# Designing a minibinder against a peptidoglycan binding-like domain-containing protein

The target was a peptidoglycan binding-like domain-containing protein, and the binder was a helical miniprotein of 71 residues.

Target sequence: MSKKFKQWMAGLLAASILIIPQNASAILLKQGMNGTEVKKVQTELKNLGYFKYPTATGYYGSITTDAVKAYQKAKGLTVDGIVGNNTYKSLFGSVPATSNTTNDASNGALDWFSKVQYIFPRGKNAKVTDIKTGKSFMIKRTFGTNHADVETLTKEDTKIMKEIWGGFSWERRAVVVEVDGTLLAGSMTAMPHAGVDSKPAVQVVDGRSGGYGRGQNLDSVKNNGIDGHVDIHFLNSRTHGTNTMQKIHQDKVKEAALYIANLAKK

Starting binder sequence: SKEELRQRYIDFVKKVIKEYFASGDTKISPQEAYKKELEKSEFTDEEKKLFLNEESYKKIVHDVVSEEAGK

A model of the two together, with the target as the first chain:
């Protein structure tokens, strides 16, 4: 990393205190899964009249997905066909104290492809906390298939992000991403790219940040102080262009996971 | 093949970006250095147009810069 690459990274300090709920559990049941919790959900949906197959198979197929969507619609929940904490609590009155369907909720190092992309879907807001400084700011997931593409919500969020990174930066920092009370271990960079804040989202525009030039404007959150979006990698995330798992990102995910695990002991 | 061209491009971008960071040049961005070297390269004019315009190739440059900057 060249020294000049860092010189435009001037930041102002904003105090943020990390407040992470202890014992936040995550359950995630979705199409393709099987097991005893899937069978439990199917049985309850059948008893309520939503599950139309004769038996609770323990396999989360399309019939289960459709039943979950119908239940979610009837209860005013997010209609995504996925049994997360809110849907599970609605079905059973509580969230399980532990769940093996979430890999290790106690440390937040959940697989991107099978879990995190569904916990943190496009359009969802989250709070990011940098584990070294304890500073927090708000983001929205906008795009991404192999990892999350995100934007800060406001100019103040961008100011805090720039304070953390010392300006815009490729530095990977270990972060906790909080989505609906669930703590996720992540690795974040702060280098905006592929967009123009002043122009409409998804339209073809010129002059996109990061040398992207003409193309689809990947800037959905307006007046937030960045042109385009930045990256958050989670466990097993890959780059979009080279389709590689960058070791430095995965090391930061592990660092964030250790931090989360130690919070659970407090 | 399309896959062979993509790999040749990845190798080219990696070489250029590694050399950029090794040089210690702070007067231009790594993306500017890449574009200058692409213009000098042996890729055809049609290939250069493809790399500069197609989104998947632009993402390759981003990813290589990100990886090298983090070393």
């Amino acid at each position: 990393m060249s020294k000049k690459f860092k010189q435009w990274m001037a930041g102002l300090l904003a105090a943020s205190i990390l407040i992470i709920p202890q014992n936040a559990s995550a359950i995630l049941l979705k199409q393709g899964m099987n097991g005893t919790e899937v069978k439990k959900v199917q049985t309850e949906l059948k008893n309520l009249g939503y599950f139309k197959y004769p038996t609770a198979t323990g396999y989360y197929g399309s019939i289960t997905t459709d039943a979950v969507k119908a239940y979610q619609k009837a209860k005013g929940l997010t209609v995504d066909g996925i049994v997360g904490n809110n849907t599970y609590k609605s079905l059973f009155g509580s969230v399980p104290a532990t769940s093996n369907t979430t890999n290790d909720a106690s440390n937040g190092a959940l697989d991107w492809f099978s879990k995190v992309q569904y916990i943190f879907p496009r359009g969802k807001n989250a709070k990011v906390t940098d584990i070294k400084t304890g500073k927090s700011f708000m983001i929205k997931r906008t795009f991404g298939t192999n990892h999350a593409d995100v934007e800060t919500l406001t100019k103040e969020d961008t100011k805090i992000m720039k304070e953390i990174w010392g300006g815009f930066s490729w530095e990977r920092r270990a972060v906790v991403v909080e989505v609906d009370g669930t703590l996720l271990a992540g690795s974040m960079t702060a280098m905006p790219h592929a967009g123009v804040d002043s122009k409409p989202a998804v339209q073809v525009v010129d002059g996109r940040s990061g040398g992207y030039g003409r193309g689809q404007n990947l800037d959905s959150v307006k007046n937030n102080g960045i042109d385009g979006h930045v990256d958050i990698h989670f466990l097993n995330s890959r780059t979009h262009g080279t389709n590689t798992m960058q070791k430095i990102h995965q090391d930061k995910v592990k660092e964030a996971a250790l931090y989360i695990a130690n919070l659970a002991k407090k | 093949s399309k896959e062979e061209l993509r790999q040749r491009y990845i190798d080219f971008v990696k070489k250029v970006i590694k050399e950029y960071f090794a040089s210690g040049d702070t007067k231009i961005s790594p993306q500017e250095a890449y574009k200058k070297e692409l213009e000098k390269s042996e890729f055809t004019d049609e290939e250069k147009k493809l790399f500069l315009n197609e989104e998947s190739y632009k993402k390759i440059v981003h990813d290589v810069v990100s990886e090298e900057a983090g070393k």

The site on the target consisted mostly of loops. One stretch carried Trp170 and Arg172, another ran from Arg208 through Tyr212 to Arg214, and a third spanned Thr239 to Gln246. His193, Asp231 and Ile248 also lined the site. The starting binder met this surface mainly through helix 4, with smaller contacts from helices 1 and 2.

All structures and binding effects described here were computed, and none was measured experimentally. A script chose the substitutions. Each candidate was made from the current lead, meaning the best design up to that point, and then compared with it.

## The binder's C-terminal end and the target's Tyr212 loop

The first candidate carried Gly70→Ser, at the end of helix 4, where the binder's glycine only grazed target Arg172 and Ile248. When binding was modelled, the substitution hurt it severely. The binder could no longer be placed on the target with confidence. Serine is larger and less flexible than glycine, but such faint original contacts did not explain so large a loss.

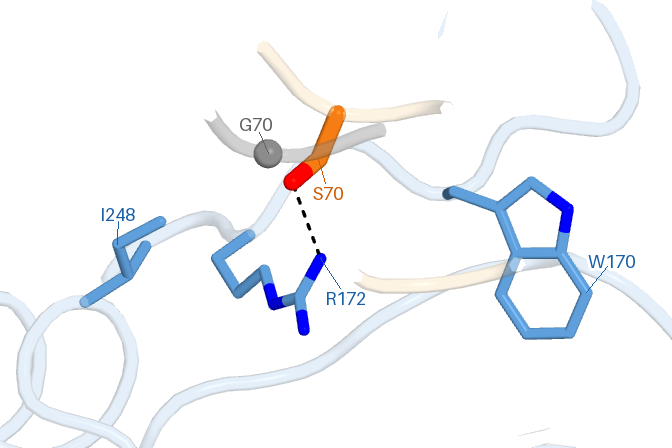
Binder Gly70→Ser beside target Trp170, Arg172 and Ile248, with the old side chain in gray, the new one in orange and target residues in blue. In every panel, a dashed line is a polar contact in that particular model; only those that persist from model to model count as bonds in the text.

Lys58→Glu reversed a charge earlier in helix 4. Binder Lys58 lay against target Tyr212 and hydrogen-bonded to the backbone of Tyr212 and Arg214, while sitting close to the like charge of target Arg208. The predicted effect on binding, judged against the current lead, was a large reduction. No reliable bound arrangement emerged. Glutamate might seem a natural partner for Arg208, but its side chain cannot donate hydrogen bonds to backbone carbonyls as lysine's can. Those bonds probably mattered more than the nearby repulsion.

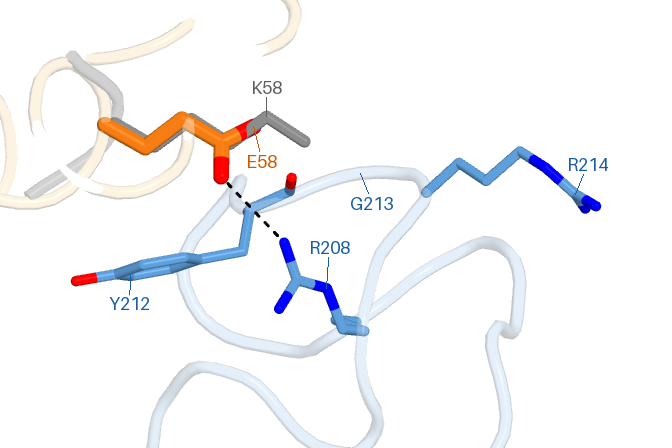
Binder Lys58→Glu with target Arg208, Tyr212, Gly213 and Arg214.

Lys71→Asp changed the binder's C-terminal residue, which lay just beyond helix 4 and had no lasting contact with the target. Relative to the current lead, it was predicted to be highly detrimental to binding. The binder's position became uncertain, and no lost contact accounted for this. One possibility was that extra negative charge was poorly tolerated near target Glu171.

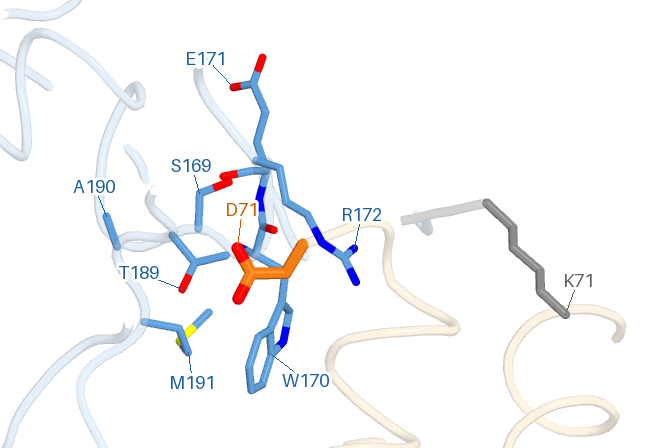
Binder Lys71→Asp, with the variant laid onto the earlier design's pose, near target residues including Trp170, Glu171 and Arg172.

Lys58→Leu + Ala69→Ile put branched hydrophobic side chains at two places on helix 4. Binder Lys58 had bonded to the backbone of the target's Tyr212 loop, and binder Ala69 had rested on target Trp170. Binding was computed for the pair, which hurt it badly. There was no dependable model of the complex. Leucine, like glutamate, lacks lysine's hydrogen-bonding tip, and isoleucine may have crowded the tryptophan, but the two effects could not be separated.

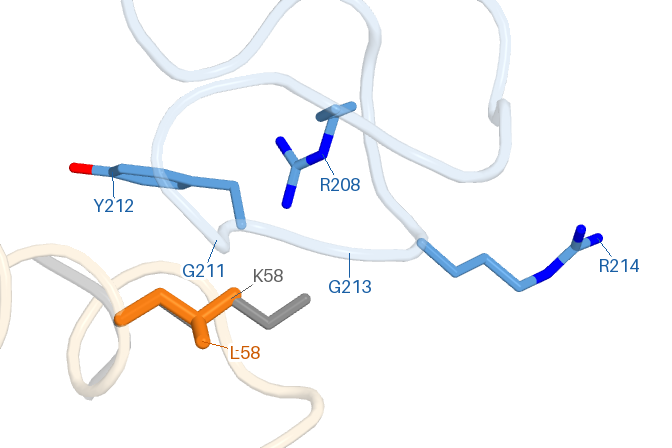
Binder Lys58→Leu with target Arg208 and the stretch from Gly211 to Arg214.

## Helix 4 between the target's Tyr212 and Gly241 loops

Lys59→Asn shortened a binder side chain that only brushed target Tyr212, His240 and Gly241. Its computed effect on binding, compared with the current lead, was an improvement. Asn59 formed a hydrogen bond to Tyr212 and settled against His240. A short, neutral amide apparently suited the space between these loops better than a long, flexible lysine. This candidate replaced the starting design as the current lead.

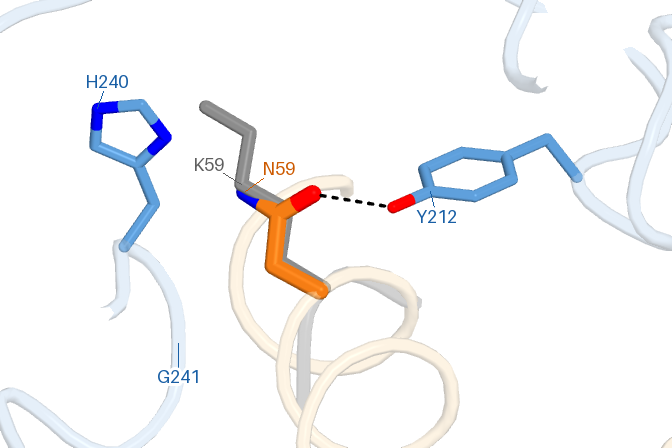
Binder Lys59→Asn among target Tyr212, His240 and Gly241.

Ser56→Thr + Asn59→Thr altered that asparagine, with its contacts to target Tyr212 and His240, along with a binder serine that lightly touched target Gly241. The pair was expected to be very detrimental to binding relative to the current lead. The binder found no convincing position on the target. Threonine may have been too short to reproduce the asparagine's hydrogen bond, and two side chains branched near the backbone may have weakened the helix. Either substitution could have been responsible.

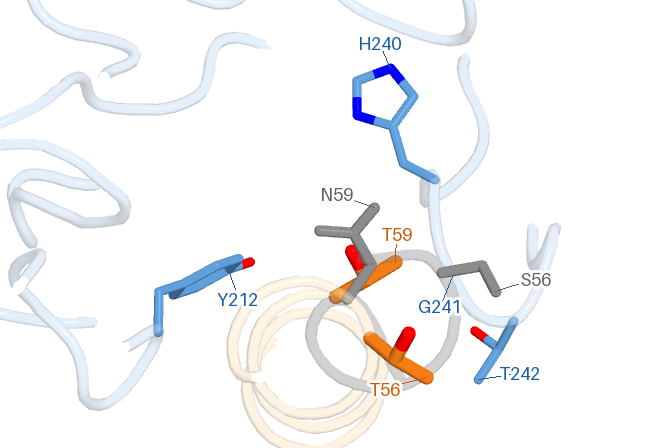
Binder Ser56→Thr + Asn59→Thr, with the variant laid onto the earlier design's pose, beside target Tyr212, His240, Gly241 and Thr242.

Asp63→Thr fell in the middle of helix 4. Binder Asp63 lay against target Thr239 and hydrogen-bonded to the backbone of Gly241 and Thr242, while its own backbone bonded to target Gln246. In the modelled comparison, the substitution greatly hurt binding. No trustworthy complex was obtained. A carboxylate can accept hydrogen bonds from successive backbone NH groups in a loop, an arrangement that threonine's hydroxyl probably could not sustain.

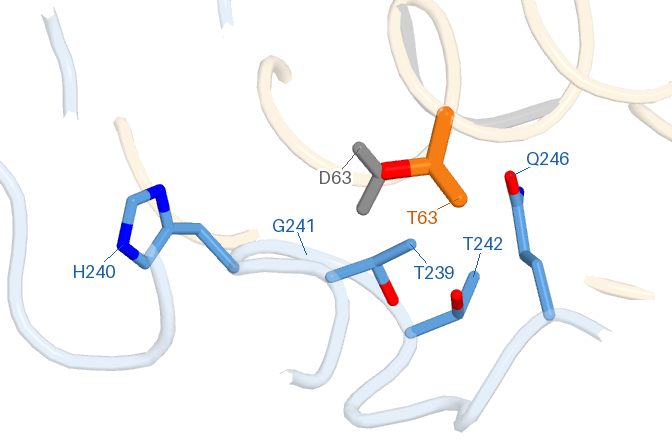
Binder Asp63→Thr, with the variant laid onto the earlier design's pose, near target Thr239 to Thr242 and Gln246.

Val64→Leu enlarged the neighbouring binder residue, which had made no consistent contact with the target. Against the current lead, the predicted effect was better binding. Leu64 now packed against target Thr242. Leucine reaches farther than valine and is more favourable in a helix, so both contact and helix stability may have contributed. The substitution joined Asn59 in the current lead.

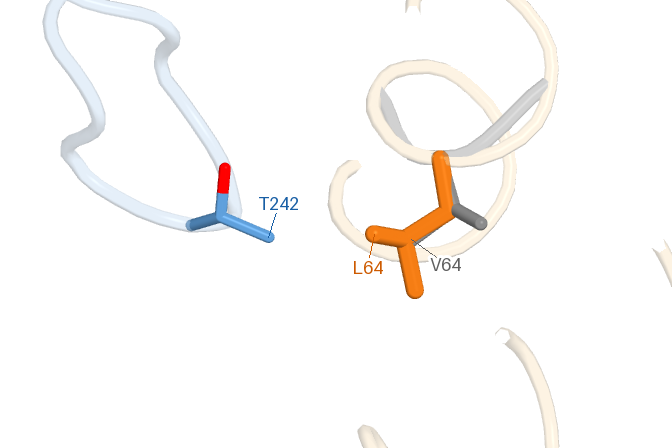
Binder Val64→Leu next to target Thr242.

Leu64→Phe then placed an aromatic ring where the binder's leucine met target Thr242. It was predicted to be roughly neutral for binding, and the current lead kept leucine. Phe64 still lay against Thr242. Elsewhere, binder Asn59 regained a contact with target His240 that had lapsed in the lead, and binder Asp63 gained hydrogen bonds to target Thr239 and Thr242. These additions brought no net advantage, suggesting that a hydrophobic side chain long enough to reach Thr242 was sufficient.

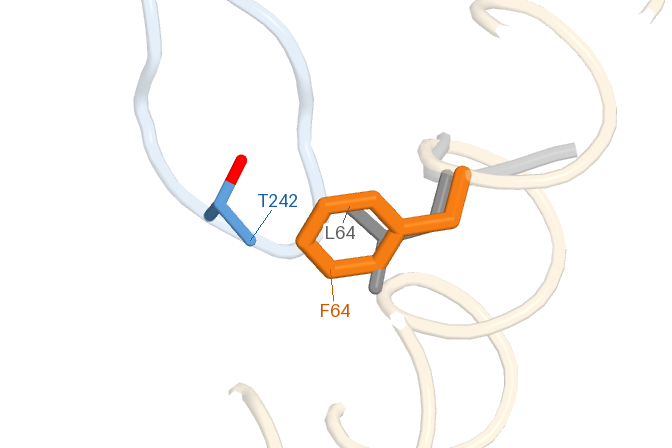
Binder Leu64→Phe next to target Thr242.

Glu55→Arg reversed the charge of a binder residue that formed a salt bridge with target Arg208 and leaned on target Tyr212. Binding was evaluated computationally, and the substitution hurt it sharply. Arg55 hydrogen-bonded to target Gln216 instead, and binder Asn59 again touched His240. These contacts apparently could not make up for losing the salt bridge and tyrosine packing while bringing another positive charge toward Arg208.

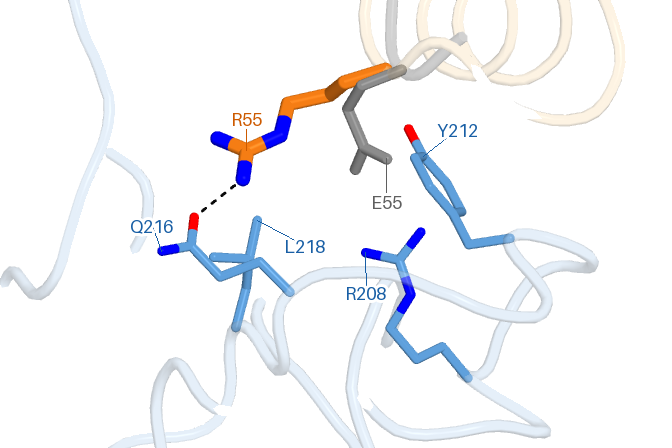
Binder Glu55→Arg with target Arg208, Tyr212, Gln216 and Leu218.

Lys58→Gln + Asn59→Leu replaced adjacent binder residues that both hydrogen-bonded to target Tyr212, with the lysine also reaching the backbone of Arg214. The modelled effect relative to the current lead was a steep reduction in binding. How the binder would sit was left unresolved. Glutamine is shorter than lysine and uncharged, and leucine's side chain cannot hydrogen-bond, so either could have loosened the hold on this loop. The result fitted the earlier losses at these positions without isolating a cause.

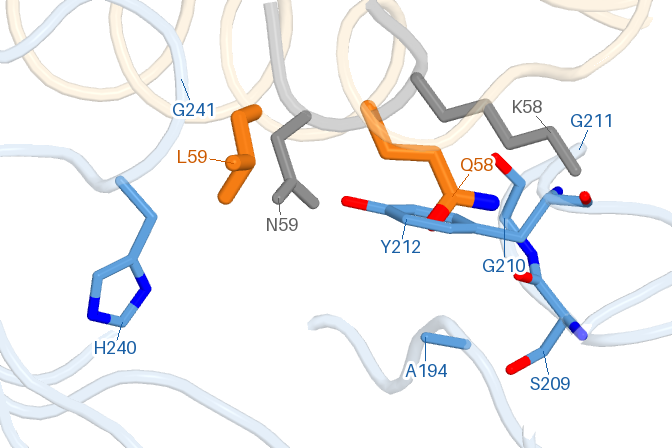
Binder Lys58→Gln + Asn59→Leu, with the variant laid onto the earlier design's pose, near target residues including Gly211, Tyr212, His240 and Gly241.

## Around target Trp170 and Arg172, and the binder's supporting scaffold

Lys71→Tyr returned to the binder's terminal lysine, which in the current lead made only glancing contact with target Ile248. The substitution was expected to be about neutral for binding and was not carried forward. Tyr71 lay against target Glu171 and made a backbone-to-backbone hydrogen bond with Arg172, while binder Asn59 picked up its His240 contact. Chain ends are often mobile, and the cost of ordering this one may have offset the new interactions.

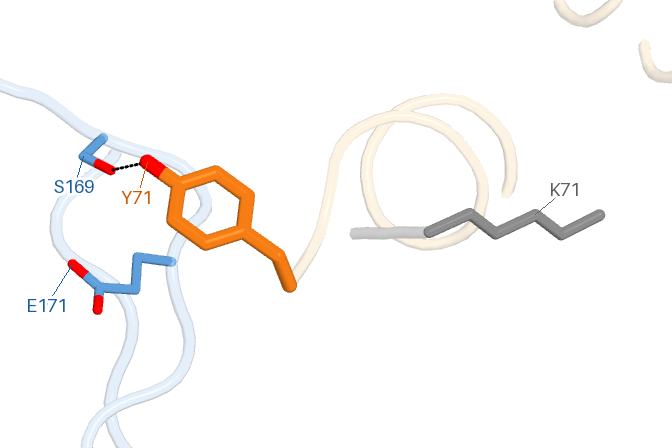
Binder Lys71→Tyr, with the old binder laid onto the new pose, beside target Ser169 and Glu171.

Tyr34→Ala + Gly70→Ser combined changes in helices 2 and 4. Binder Tyr34 had no persistent target contact, and Gly70 still only skimmed target Arg172 and Ile248. When binding was computed, the pair helped, and both substitutions entered the current lead. Ser70 packed against Arg172, whereas Ala34 made no regular contact with the target.

The added contact offered a plausible reason, yet Gly70→Ser alone had been strongly unfavourable in the starting design. Asn59 and Leu64 may since have seated the helix so that serine fitted, or removing the bulky tyrosine may have let the binder's helices adjust. Neither substitution was tried alone on this background, so the credit belonged to the pair.

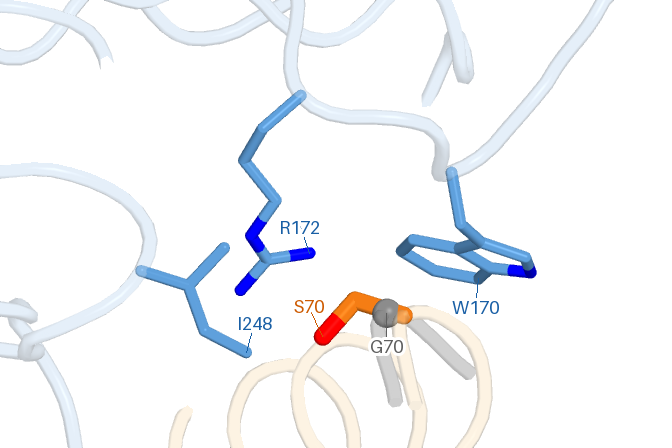
Binder Gly70→Ser with target Trp170, Arg172 and Ile248.

Asp45→Pro altered a residue in the binder's helix 3 that did not engage the target. Its predicted effect on binding, judged against the current lead, was essentially neutral, and aspartate was retained. Pro45 likewise stayed clear of the interface. Proline often disrupts helices, but this position seemed to accommodate it without disturbing the binding face.

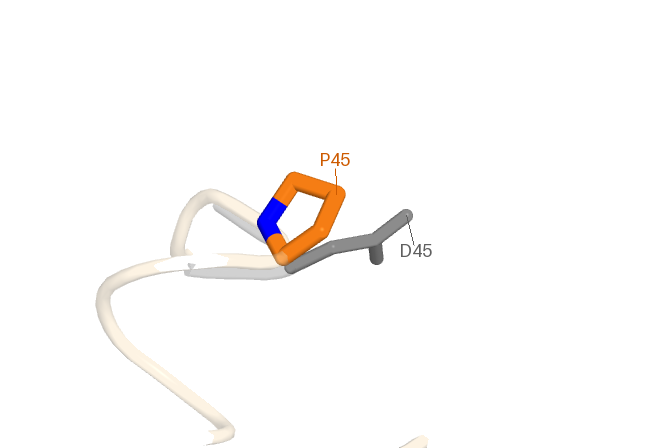
Binder Asp45→Pro, with no target residue close enough to be drawn.

His62→Ile changed a central residue of helix 4. The binder's histidine nestled among target Trp170, His193 and Tyr212 and hydrogen-bonded to Asp231. The substitution was predicted to be approximately neutral for binding, so histidine stayed. Ile62 kept the same aromatic neighbours and added target Gly210, but lost the hydrogen bond. Packing also lapsed between binder Glu55 and target Tyr212, and between binder Val65 and target Trp170. Hydrophobic filling of the pocket probably balanced these losses, implying that the bond to Asp231 was replaceable.

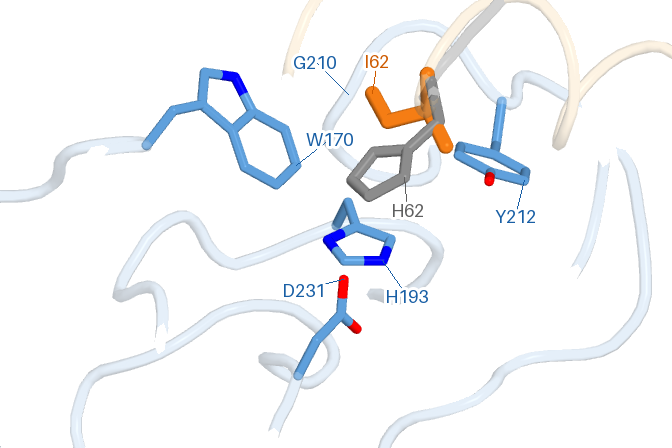
Binder His62→Ile among target Trp170, His193, Gly210, Tyr212 and Asp231.

Asp25→Asn + Lys71→Arg made conservative changes at two binder loop positions, neither in sustained contact with the target in the current lead. In the modelled comparison, the pair neither helped nor hurt binding appreciably, and it was not kept. The new residues also formed no stable target contacts, which probably explained the small difference.

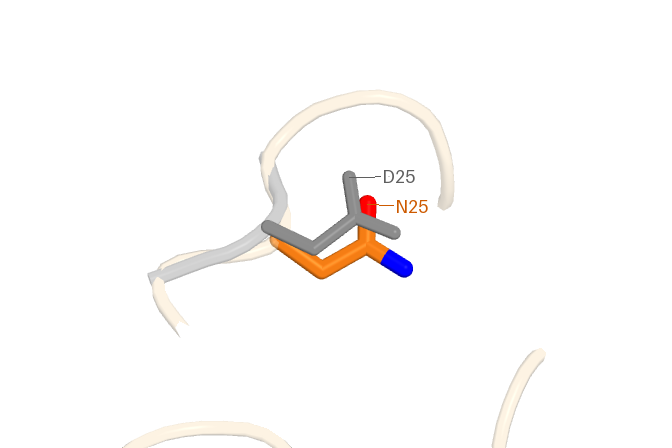
Binder Asp25→Asn, with the old binder laid onto the new pose and no target residue near enough to be drawn.

## The interface as a whole

The best design overall carried Tyr34→Ala + Lys59→Asn + Val64→Leu + Gly70→Ser. Its predicted binding was far better than that of the starting design, and its interface was modelled with confidence.

Final binder sequence: SKEELRQRYIDFVKKVIKEYFASGDTKISPQEAAKKELEKSEFTDEEKKLFLNEESYKNIVHDLVSEEASK

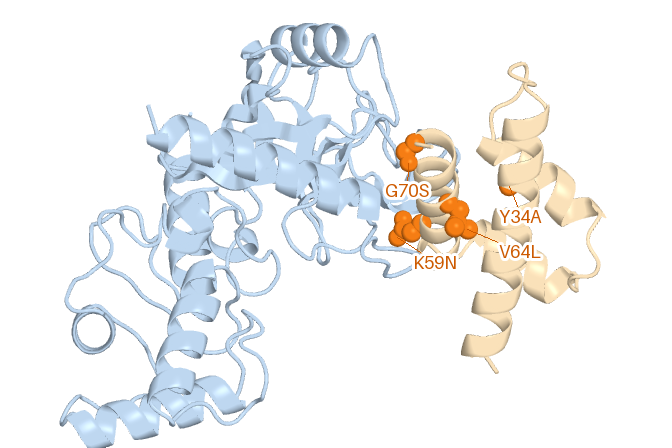
The whole final complex, with the target in pale blue, the binder in pale orange and the side chains that differ from the start as orange spheres.

The predictions favoured a helix that offered well-placed polar side chains to the target's loops. On one side, binder Glu55 paired with target Arg208, Lys58 bonded to the backbone of target Tyr212 and Arg214, and Asn59 supplied a short amide for Tyr212. On the other, binder Asp63 held the backbone of target Gly241 and Thr242. Single substitutions supported each of these choices.

The favoured packing residues on the binder were a sizeable hydrophobe at 64, either leucine or phenylalanine, against target Thr242, and histidine or isoleucine at 62 in the target's aromatic pocket. Serine at 70, against target Arg172, was favoured only alongside Ala34, Asn59 and Leu64. Binder Val65, Ser66 and Ala69 covered target Trp170, and binder Arg6, Gln31, Ile60 and Glu67 added further contacts, although none of these was varied alone.

The predictions argued against reversing the charge at binder position 55 or 58, replacing Asp63 with threonine, or ending the chain in aspartate. Every paired substitution that removed Lys58 or Asn59 also fared poorly, while the changes at 25 and 45, and tyrosine or arginine at 71, brought no evident gain. Overall, the computed results favoured preserving the salt bridge and the hydrogen bonds to the target's loops, then adding modest packing around them.